# Antibody Fv design against a carrier domain-containing protein

The target was a carrier domain-containing protein from a Gemmatimonadota bacterium.

Target sequence (residues unprefixed): MERSELLKLALETLADYDTMMPSGPPDTLDEATVLFGPEGVFDSIGLVSFIAELEEAVNDEARAEITIADERALSAEKSPFRSLGALVDHVADRLGDG

Starting Fv (heavy chain H:, light chain L:, each numbered sequentially): VH: QVQLVQSGAEVKKPGSSVKVSCKASGGTSSALFLSWVRQAPGQGLEWMGWIFILLGNTNYAQKFQGRVIITADESSNTAYMELNSLKSEDTAVYYCAKPPPGFRSSSSSGGGSIRVIWGQGTMVTVSS VL: DIVLTQTPLSLPVSLGDQASISCRSSQSLLTSGGRSPVHWYLQKPGQSPKLLIYKNSNRVSGVPDRFSGSGSGTDFTLKISRVEAEDLGVYFCSQETYYLRITFGAGTKLELK

In silico complex, binder last:
Amino acid sequence: MERSELLKLALETLADYDTMMPSGPPDTLDEATVLFGPEGVFDSIGLVSFIAELEEAVNDEARAEITIADERALSAEKSPFRSLGALVDHVADRLGDG
Amino acid sequence: QVQLVQSGAEVKKPGSSVKVSCKASGGTSSALFLSWVRQAPGQGLEWMGWIFILLGNTNYAQKFQGRVIITADESSNTAYMELNSLKSEDTAVYYCAKPPPGFRSSSSSGGGSIRVIWGQGTMVTVSS
Amino acid sequence: DIVLTQTPLSLPVSLGDQASISCRSSQSLLTSGGRSPVHWYLQKPGQSPKLLIYKNSNRVSGVPDRFSGSGSGTDFTLKISRVEAEDLGVYFCSQETYYLRITFGAGTKLELK
């Protein structure tokens, strides 16, 4: 998948999860959106669920079997899960690893 | 594709309890919300609660708080709904469903894959 | 929890009529981008509910374009521009809010006169 297609899919999935955002969604959702940690839109349950849904959507679309949902989503503020853009880059790397 | 397969119909006496199962299959992870929704004959839909299977967290509708217990077995991707102190008005079809969120569009604009999935339903009859 | 009030509860029609079903929430429903988490289902006898419209106005793939959803705030409407026999059944609106706390309207039975 091209990065632009991956970003589109991630944004669509994120927008579907706006009802899981404890403080409500920000005015704009984009690749700068912070997913978890200080200023993050999700708590841990919301993040884990979102990442699992994105993983399933990416695997369906790309006909792949990557894993992106793991304990790192719950533990590290400097992880690839700190923003939507970082997450998309991480997914692209996992798809490239094949 | 995710499929939700529920346990079979049950006939129960007033005052007893029932436990309905819902197995999620089709390659999905246990990071999955499952909702329970019931429908009495000729009546509307009532949301009972959800569980996040991976972590076992639950959220219950006010009407059912204290009467319903939703649990999960992560290893089998199975959720359970237990309803206690049954009365005749608890006679209903009990559905499990994968709720929104989880809509996604297809690669073309205006189209999308359906990710809201309902089990086949489990008829629970409460009678003397 | 948020209450959804559907009107009418029964809607008798002739084939080819326009039909309009109202869903009013007890609280304003707002999400990102001004989209509302209101969904519309059709249930036919002996079947599980089938999703027609998600997030107010988005038709599910394969749903005919005679179905449309609209509204904002507390007032939402499903319209069927020309009712066909396959459209008969019970229509439910639903909503979600923080942590997927779902509620349903009581249903509107679309039936022949």

All structures and binding outcomes here are predictions from modeled complexes, not measurements.

## Trial 1: H:R104D + L:R35K + L:L100D

Predicted affinity was far lower than for the starting design, which remained the incumbent. H:R104 in CDR-H3 had formed a salt bridge with D60, L:R35 in CDR-L1 had bridged to D18, and L:L100 in CDR-L3 had rested against M20. The variant could not be placed reliably, but adding aspartates opposite an acidic surface probably caused repulsion.

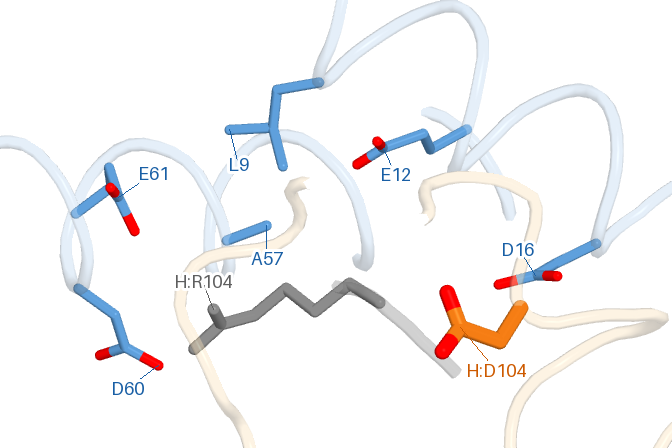
H:R104D overlaid on the earlier pose near A57 and D60, with the old side chain gray, the new one orange and target residues blue. Only one of the repeated predictions is pictured each time, with dashes for its possible hydrogen bonds; the text goes by what most predictions agree on, which may be fewer bonds.

## Trial 2: H:F103Y + H:S105R + L:L100P

Computed binding went down sharply. H:F103 had hydrogen-bonded to D16 through its backbone, H:S105 had grazed E12, and L:L100 had contacted M20. No dependable binding geometry emerged. Proline may have distorted CDR-L3, although the mutations could not be separated.

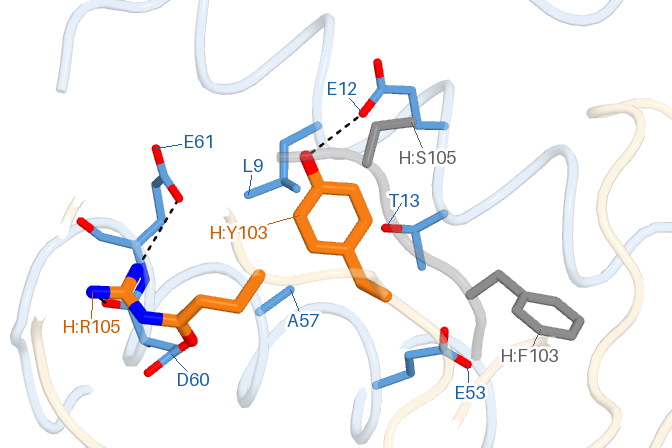
H:F103Y and H:S105R with target residues including E12, E53 and D60.

## Trial 3: H:S29V + L:S32H + L:K55Y

This variant was predicted to bind much more weakly, and its placement was uncertain. H:S29 had only brushed A52, while L:S32 had lain against D18 and P25. L:K55 in CDR-L2 had bridged to D18 and hydrogen-bonded to the A15 backbone. Tyrosine cannot form that salt bridge, a plausible cost.

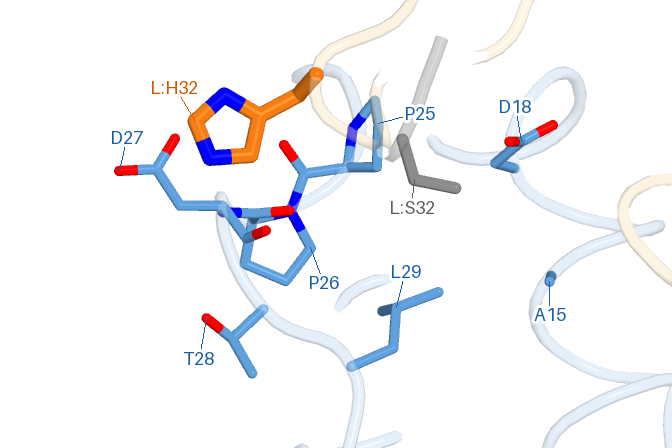
L:S32H overlaid on the earlier pose near D18, P25 and D27.

## Trial 4: H:I53P + L:T31H + L:R35K

The predicted effect was strongly negative, again without a trustworthy pose. L:T31 and L:R35 had both engaged D18, and the arginine had also reached the A15 backbone. Lysine keeps the charge but offers less hydrogen bonding. H:I53 had no stable target contact, though proline could have reshaped CDR-H2.

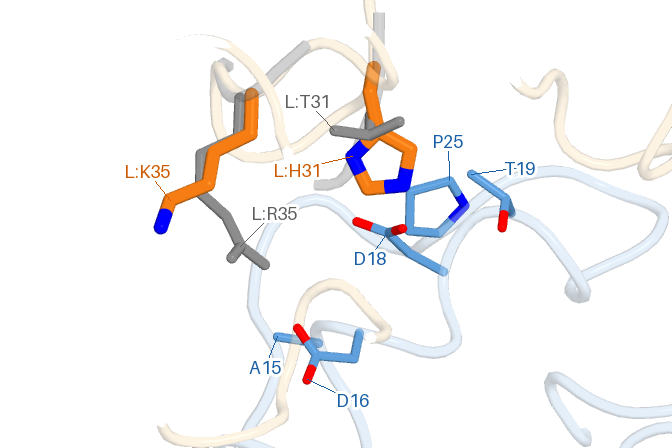
L:R35K and L:T31H overlaid on the earlier pose near A15 and D18.

## Trial 5: H:F52L + H:F103W + L:Y98R

Predicted affinity was lower. H:F52 in CDR-H2 had covered I45, V48 and S49 on a target helix, whereas leucine reached only V48. H:W103 packed against L9, E12 and T13, and L:R98 remained peripheral. The binder shifted and H:F33 left M20, suggesting that the tryptophan's contacts did not repay the lost hydrophobic packing.

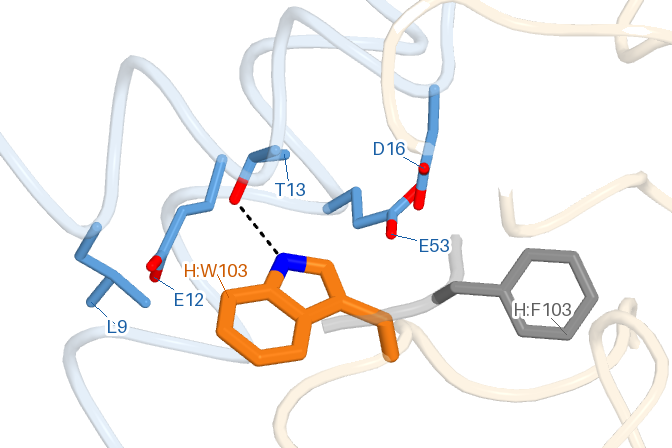
H:F103W with L9, E12, T13, D16 and E53.

## Trial 6: H:R104Y + L:T31P

The design was predicted to bind far worse. Tyrosine removed the charge that had paired with D60, and proline removed the hydroxyl that had bonded to D18. With no credible pose, neither loss could be singled out.

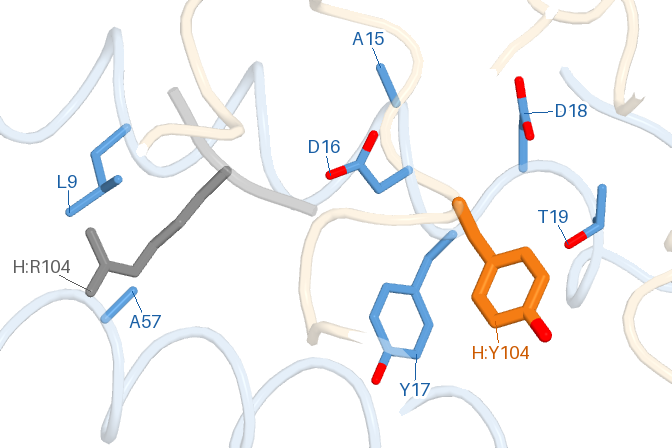
H:R104Y overlaid on the earlier pose, with target residues including L9, D16 and A57.

## Trial 7: H:L55Y + L:T31H + L:S32K

Computed binding went up, and this variant became the incumbent. H:L55 in CDR-H2 had scarcely reached I45, but tyrosine packed against both I45 and V48. L:K32 lay against D27 in a target loop, replacing serine's contacts with D18 and P25. L:H31 gave up the hydrogen bond to D18, while H:R104 switched its salt bridge from D60 to D16.

Broader hydrophobic coverage and a lysine beside an aspartate plausibly contributed. Because L:T31H also appeared in trial 4, it was probably not the sole cause of that decline.

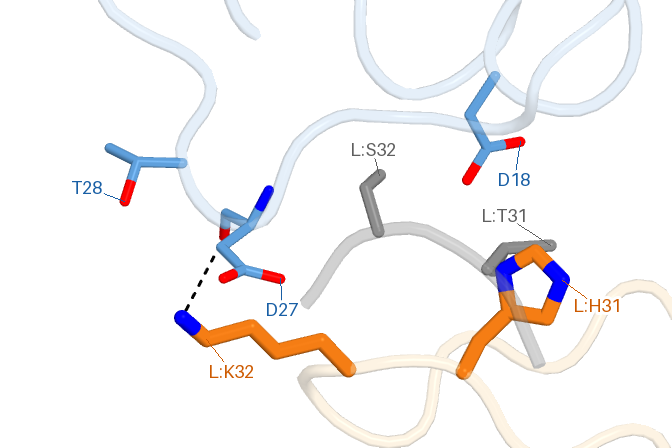
L:S32K and L:T31H near D18 and D27, with the old binder overlaid on the new pose.

## Trial 8: H:P101R + H:S113R

Predicted affinity was higher, so both CDR-H3 mutations joined the incumbent. H:P101 had packed against D16 and Y17, whereas arginine lay along Y17 and E53. H:S113 had lacked a lasting contact, but its replacement bridged to D60. H:R104 returned from D16 to D60, and the H:G102 backbone gained a hydrogen bond to D16. Extra positive charge likely suited these acidic helices, though neither arginine was tested alone.

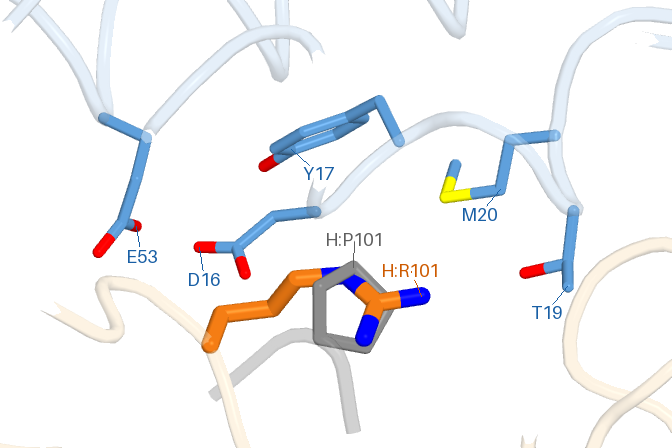
H:P101R with D16, Y17 and E53.

## Trial 9: H:G102E + H:R115K

Computed binding dropped steeply from the new incumbent. The H:G102 backbone had bonded to D16 and E53. Glutamate kept only the D16 bond and put a negative charge beside that aspartate. H:K115 preserved the E56 salt bridge, while H:R104 lost L9, A57 and D60. Repulsion and a disturbed loop seemed the likeliest explanation.

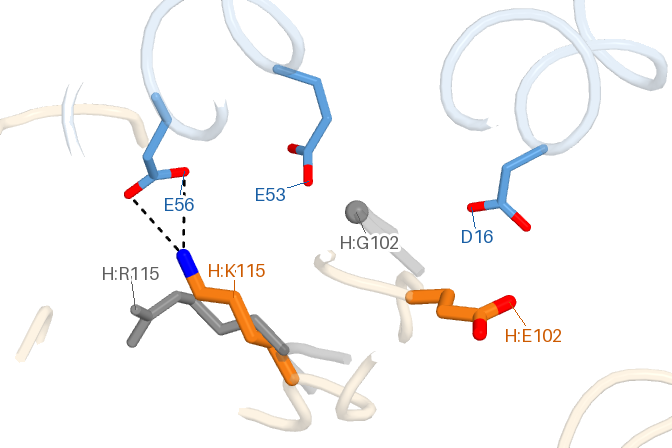
H:G102E and H:R115K with D16, E53 and E56.

## Trial 10: H:A31R + H:Y55K + L:Y99F

Much weaker binding was predicted. H:A31 in CDR-H1 and H:Y55 had both contacted V48, and neither charged replacement held on to the target. L:Y99 in CDR-L3 had packed against M20 and hydrogen-bonded to D43 and the backbones of T19 and G46. Phenylalanine made only glancing contact, suggesting that the hydroxyl helped seat the ring.

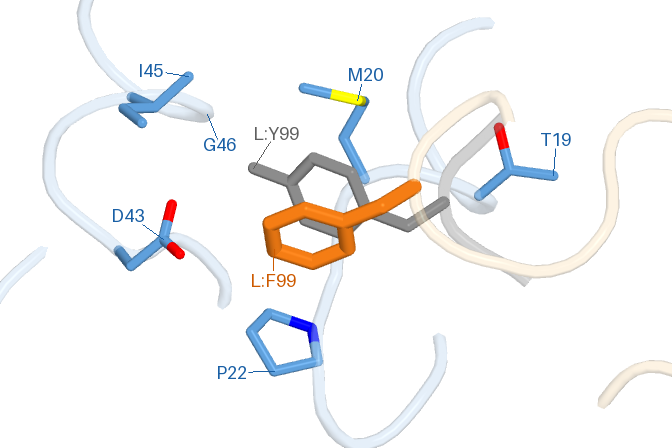
L:Y99F with T19, M20, D43 and G46.

## Trial 11: H:G102R + L:K32N

The predicted effect was negative. H:R102 formed a salt bridge with D16 but, like glutamate, lost the backbone bond to E53, and H:R104 again left D60. Since both charges did this, the position probably needed glycine's small size or flexibility. Neutral L:N32 also surrendered the salt bridge that lysine made with D27 in the incumbent.

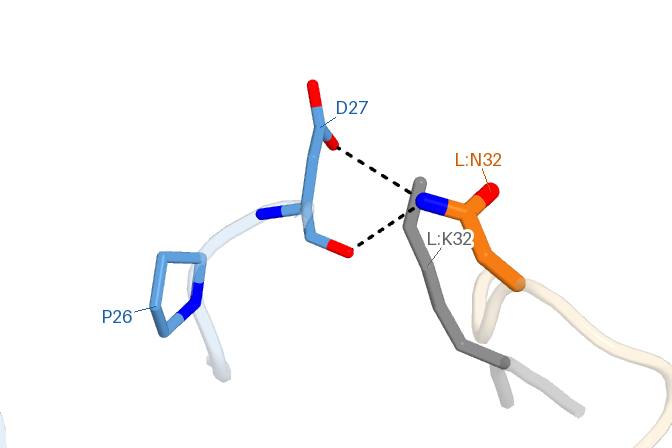
L:K32N with P26 and D27.

## Trial 12: H:S29G + L:R35Q

This pair was predicted to bind worse. H:G29 lost only a marginal contact with A52. L:R35 bridged to D16 in the incumbent, whereas glutamine found no stable partner. H:R101 and L:K55 picked up D16, but H:R104 lost D60, so the compensation was apparently incomplete.

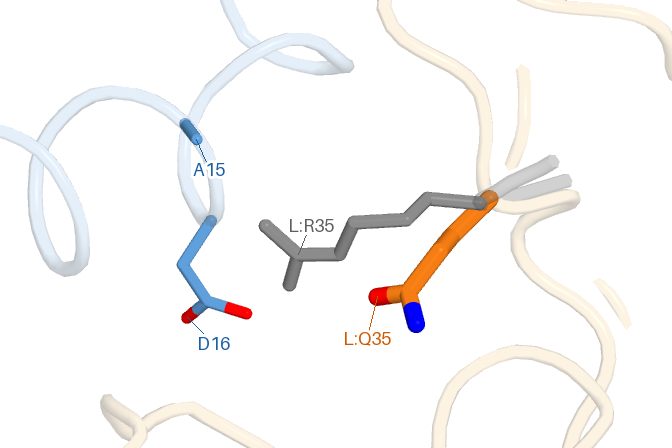
L:R35Q with A15 and D16.

## Trial 13: H:N57T + L:R35K + L:L100S

Predicted affinity was far lower. H:T57 in CDR-H2 retained asparagine's contact with I45, but L:K35 lost D16 and L:S100 lost M20. Charge alone seemed insufficient at L:35, where arginine's reach may have mattered. Every replacement of L:L100 had accompanied a large predicted decline, though always alongside other mutations.

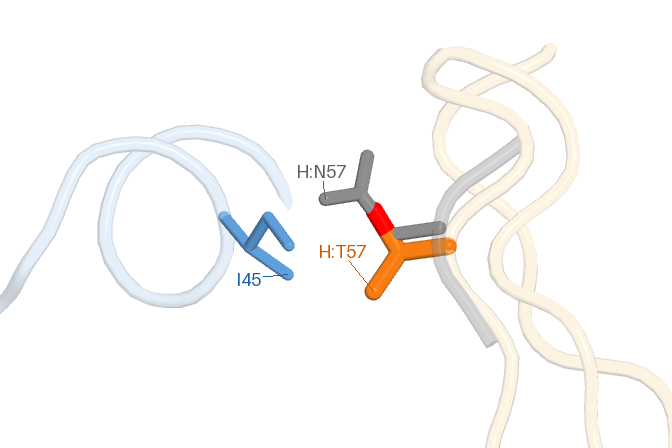
H:N57T with I45.

## Trial 14: H:N57F + H:S105G + L:Y99I

Computed binding went down substantially. The binder adopted a different pose, with H:F57 touching S44, I45, V48 and L74. However, H:G105 lacked serine's hydrogen bond to E12, and L:I99 lost all of tyrosine's contacts. As with phenylalanine, a purely hydrophobic side chain appeared inadequate at L:99.

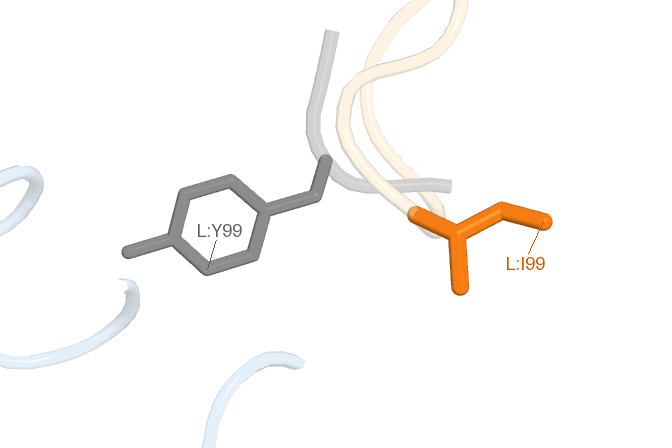
L:Y99I with the old binder overlaid on the new pose and no target residue near enough to draw.

## Trial 15: H:F52L + H:Y55W + H:R113H

The variant was predicted to bind far more weakly. H:L52 again kept only V48, H:W55 traded I45 for A69, and H:H113 touched D60 without a salt bridge. The pose shifted, taking H:F33 off M20 and I45. Both trials containing H:F52L showed such movement, suggesting that the phenylalanine helped position the binder.

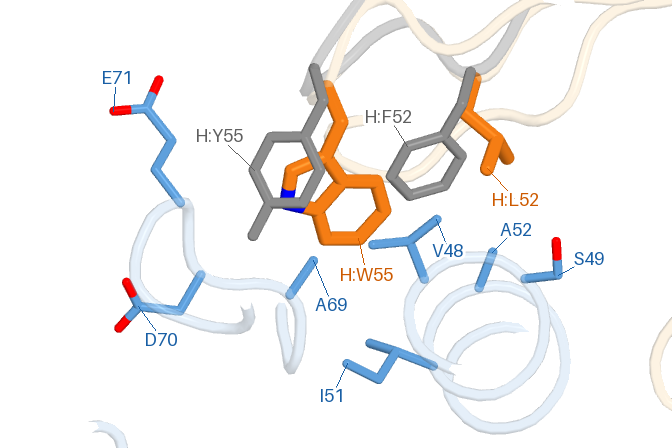
H:Y55W and H:F52L near V48, S49 and A69, with the old binder overlaid on the new pose.

## Trial 16: H:F33D + H:F52Y

The predicted effect was large and negative. H:F33 in CDR-H1 had packed against M20, I45 and S49, while aspartate merely skimmed A52. H:Y52 retained only V48, and H:Y55 lost I45 as the binder moved. A carboxylate probably suited this hydrophobic patch poorly, and the added hydroxyl may also have interfered.

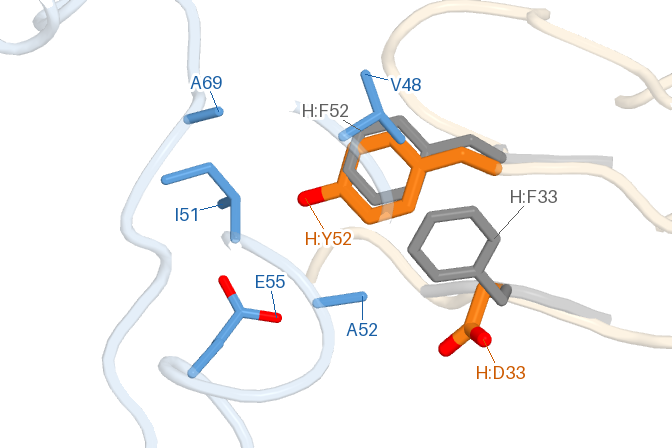
H:F52Y and H:F33D near V48 and A52, with the old binder overlaid on the new pose.

## The resulting design

The best design was the incumbent from trial 8, carrying H:L55Y + H:P101R + H:S113R + L:T31H + L:S32K. It was predicted to bind far more tightly than the start, with a confidently modeled interface.

Final Fv: VH: QVQLVQSGAEVKKPGSSVKVSCKASGGTSSALFLSWVRQAPGQGLEWMGWIFILYGNTNYAQKFQGRVIITADESSNTAYMELNSLKSEDTAVYYCAKPPRGFRSSSSSGGGRIRVIWGQGTMVTVSS VL: DIVLTQTPLSLPVSLGDQASISCRSSQSLLHKGGRSPVHWYLQKPGQSPKLLIYKNSNRVSGVPDRFSGSGSGTDFTLKISRVEAEDLGVYFCSQETYYLRITFGAGTKLELK

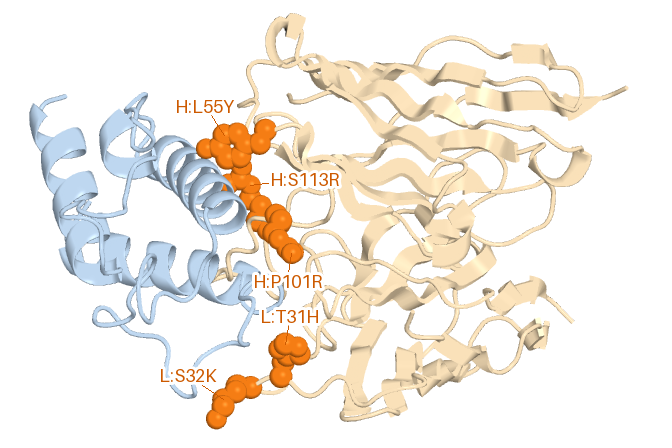
The whole complex, with the target pale blue, the binder pale orange and side chains differing from the start as orange spheres.

## What the predictions favored

The predictions favored aromatic packing on the patch formed by M20, I45, V48 and S49, supplied by H:F33, H:F52 and H:Y55 and supported by L:L100. At L:99 they favored tyrosine, which combined packing with hydrogen bonds to D43 and the G46 backbone.

The acidic surface called for positive side chains: H:R104 and H:R113 at D60, H:K98 and H:R115 at E56, H:R101 along Y17 and E53, L:R35 at D16, L:K55 at D18 and L:K32 at D27. Glycine at H:102 appeared to let the loop backbone reach both D16 and E53.

Added acidic residues, new prolines, charges on the hydrophobic patch and replacements of H:F52, H:G102, L:R35 or L:Y99 all accompanied weaker predicted binding. Because mutations always came in groups, these individual preferences remained inferences.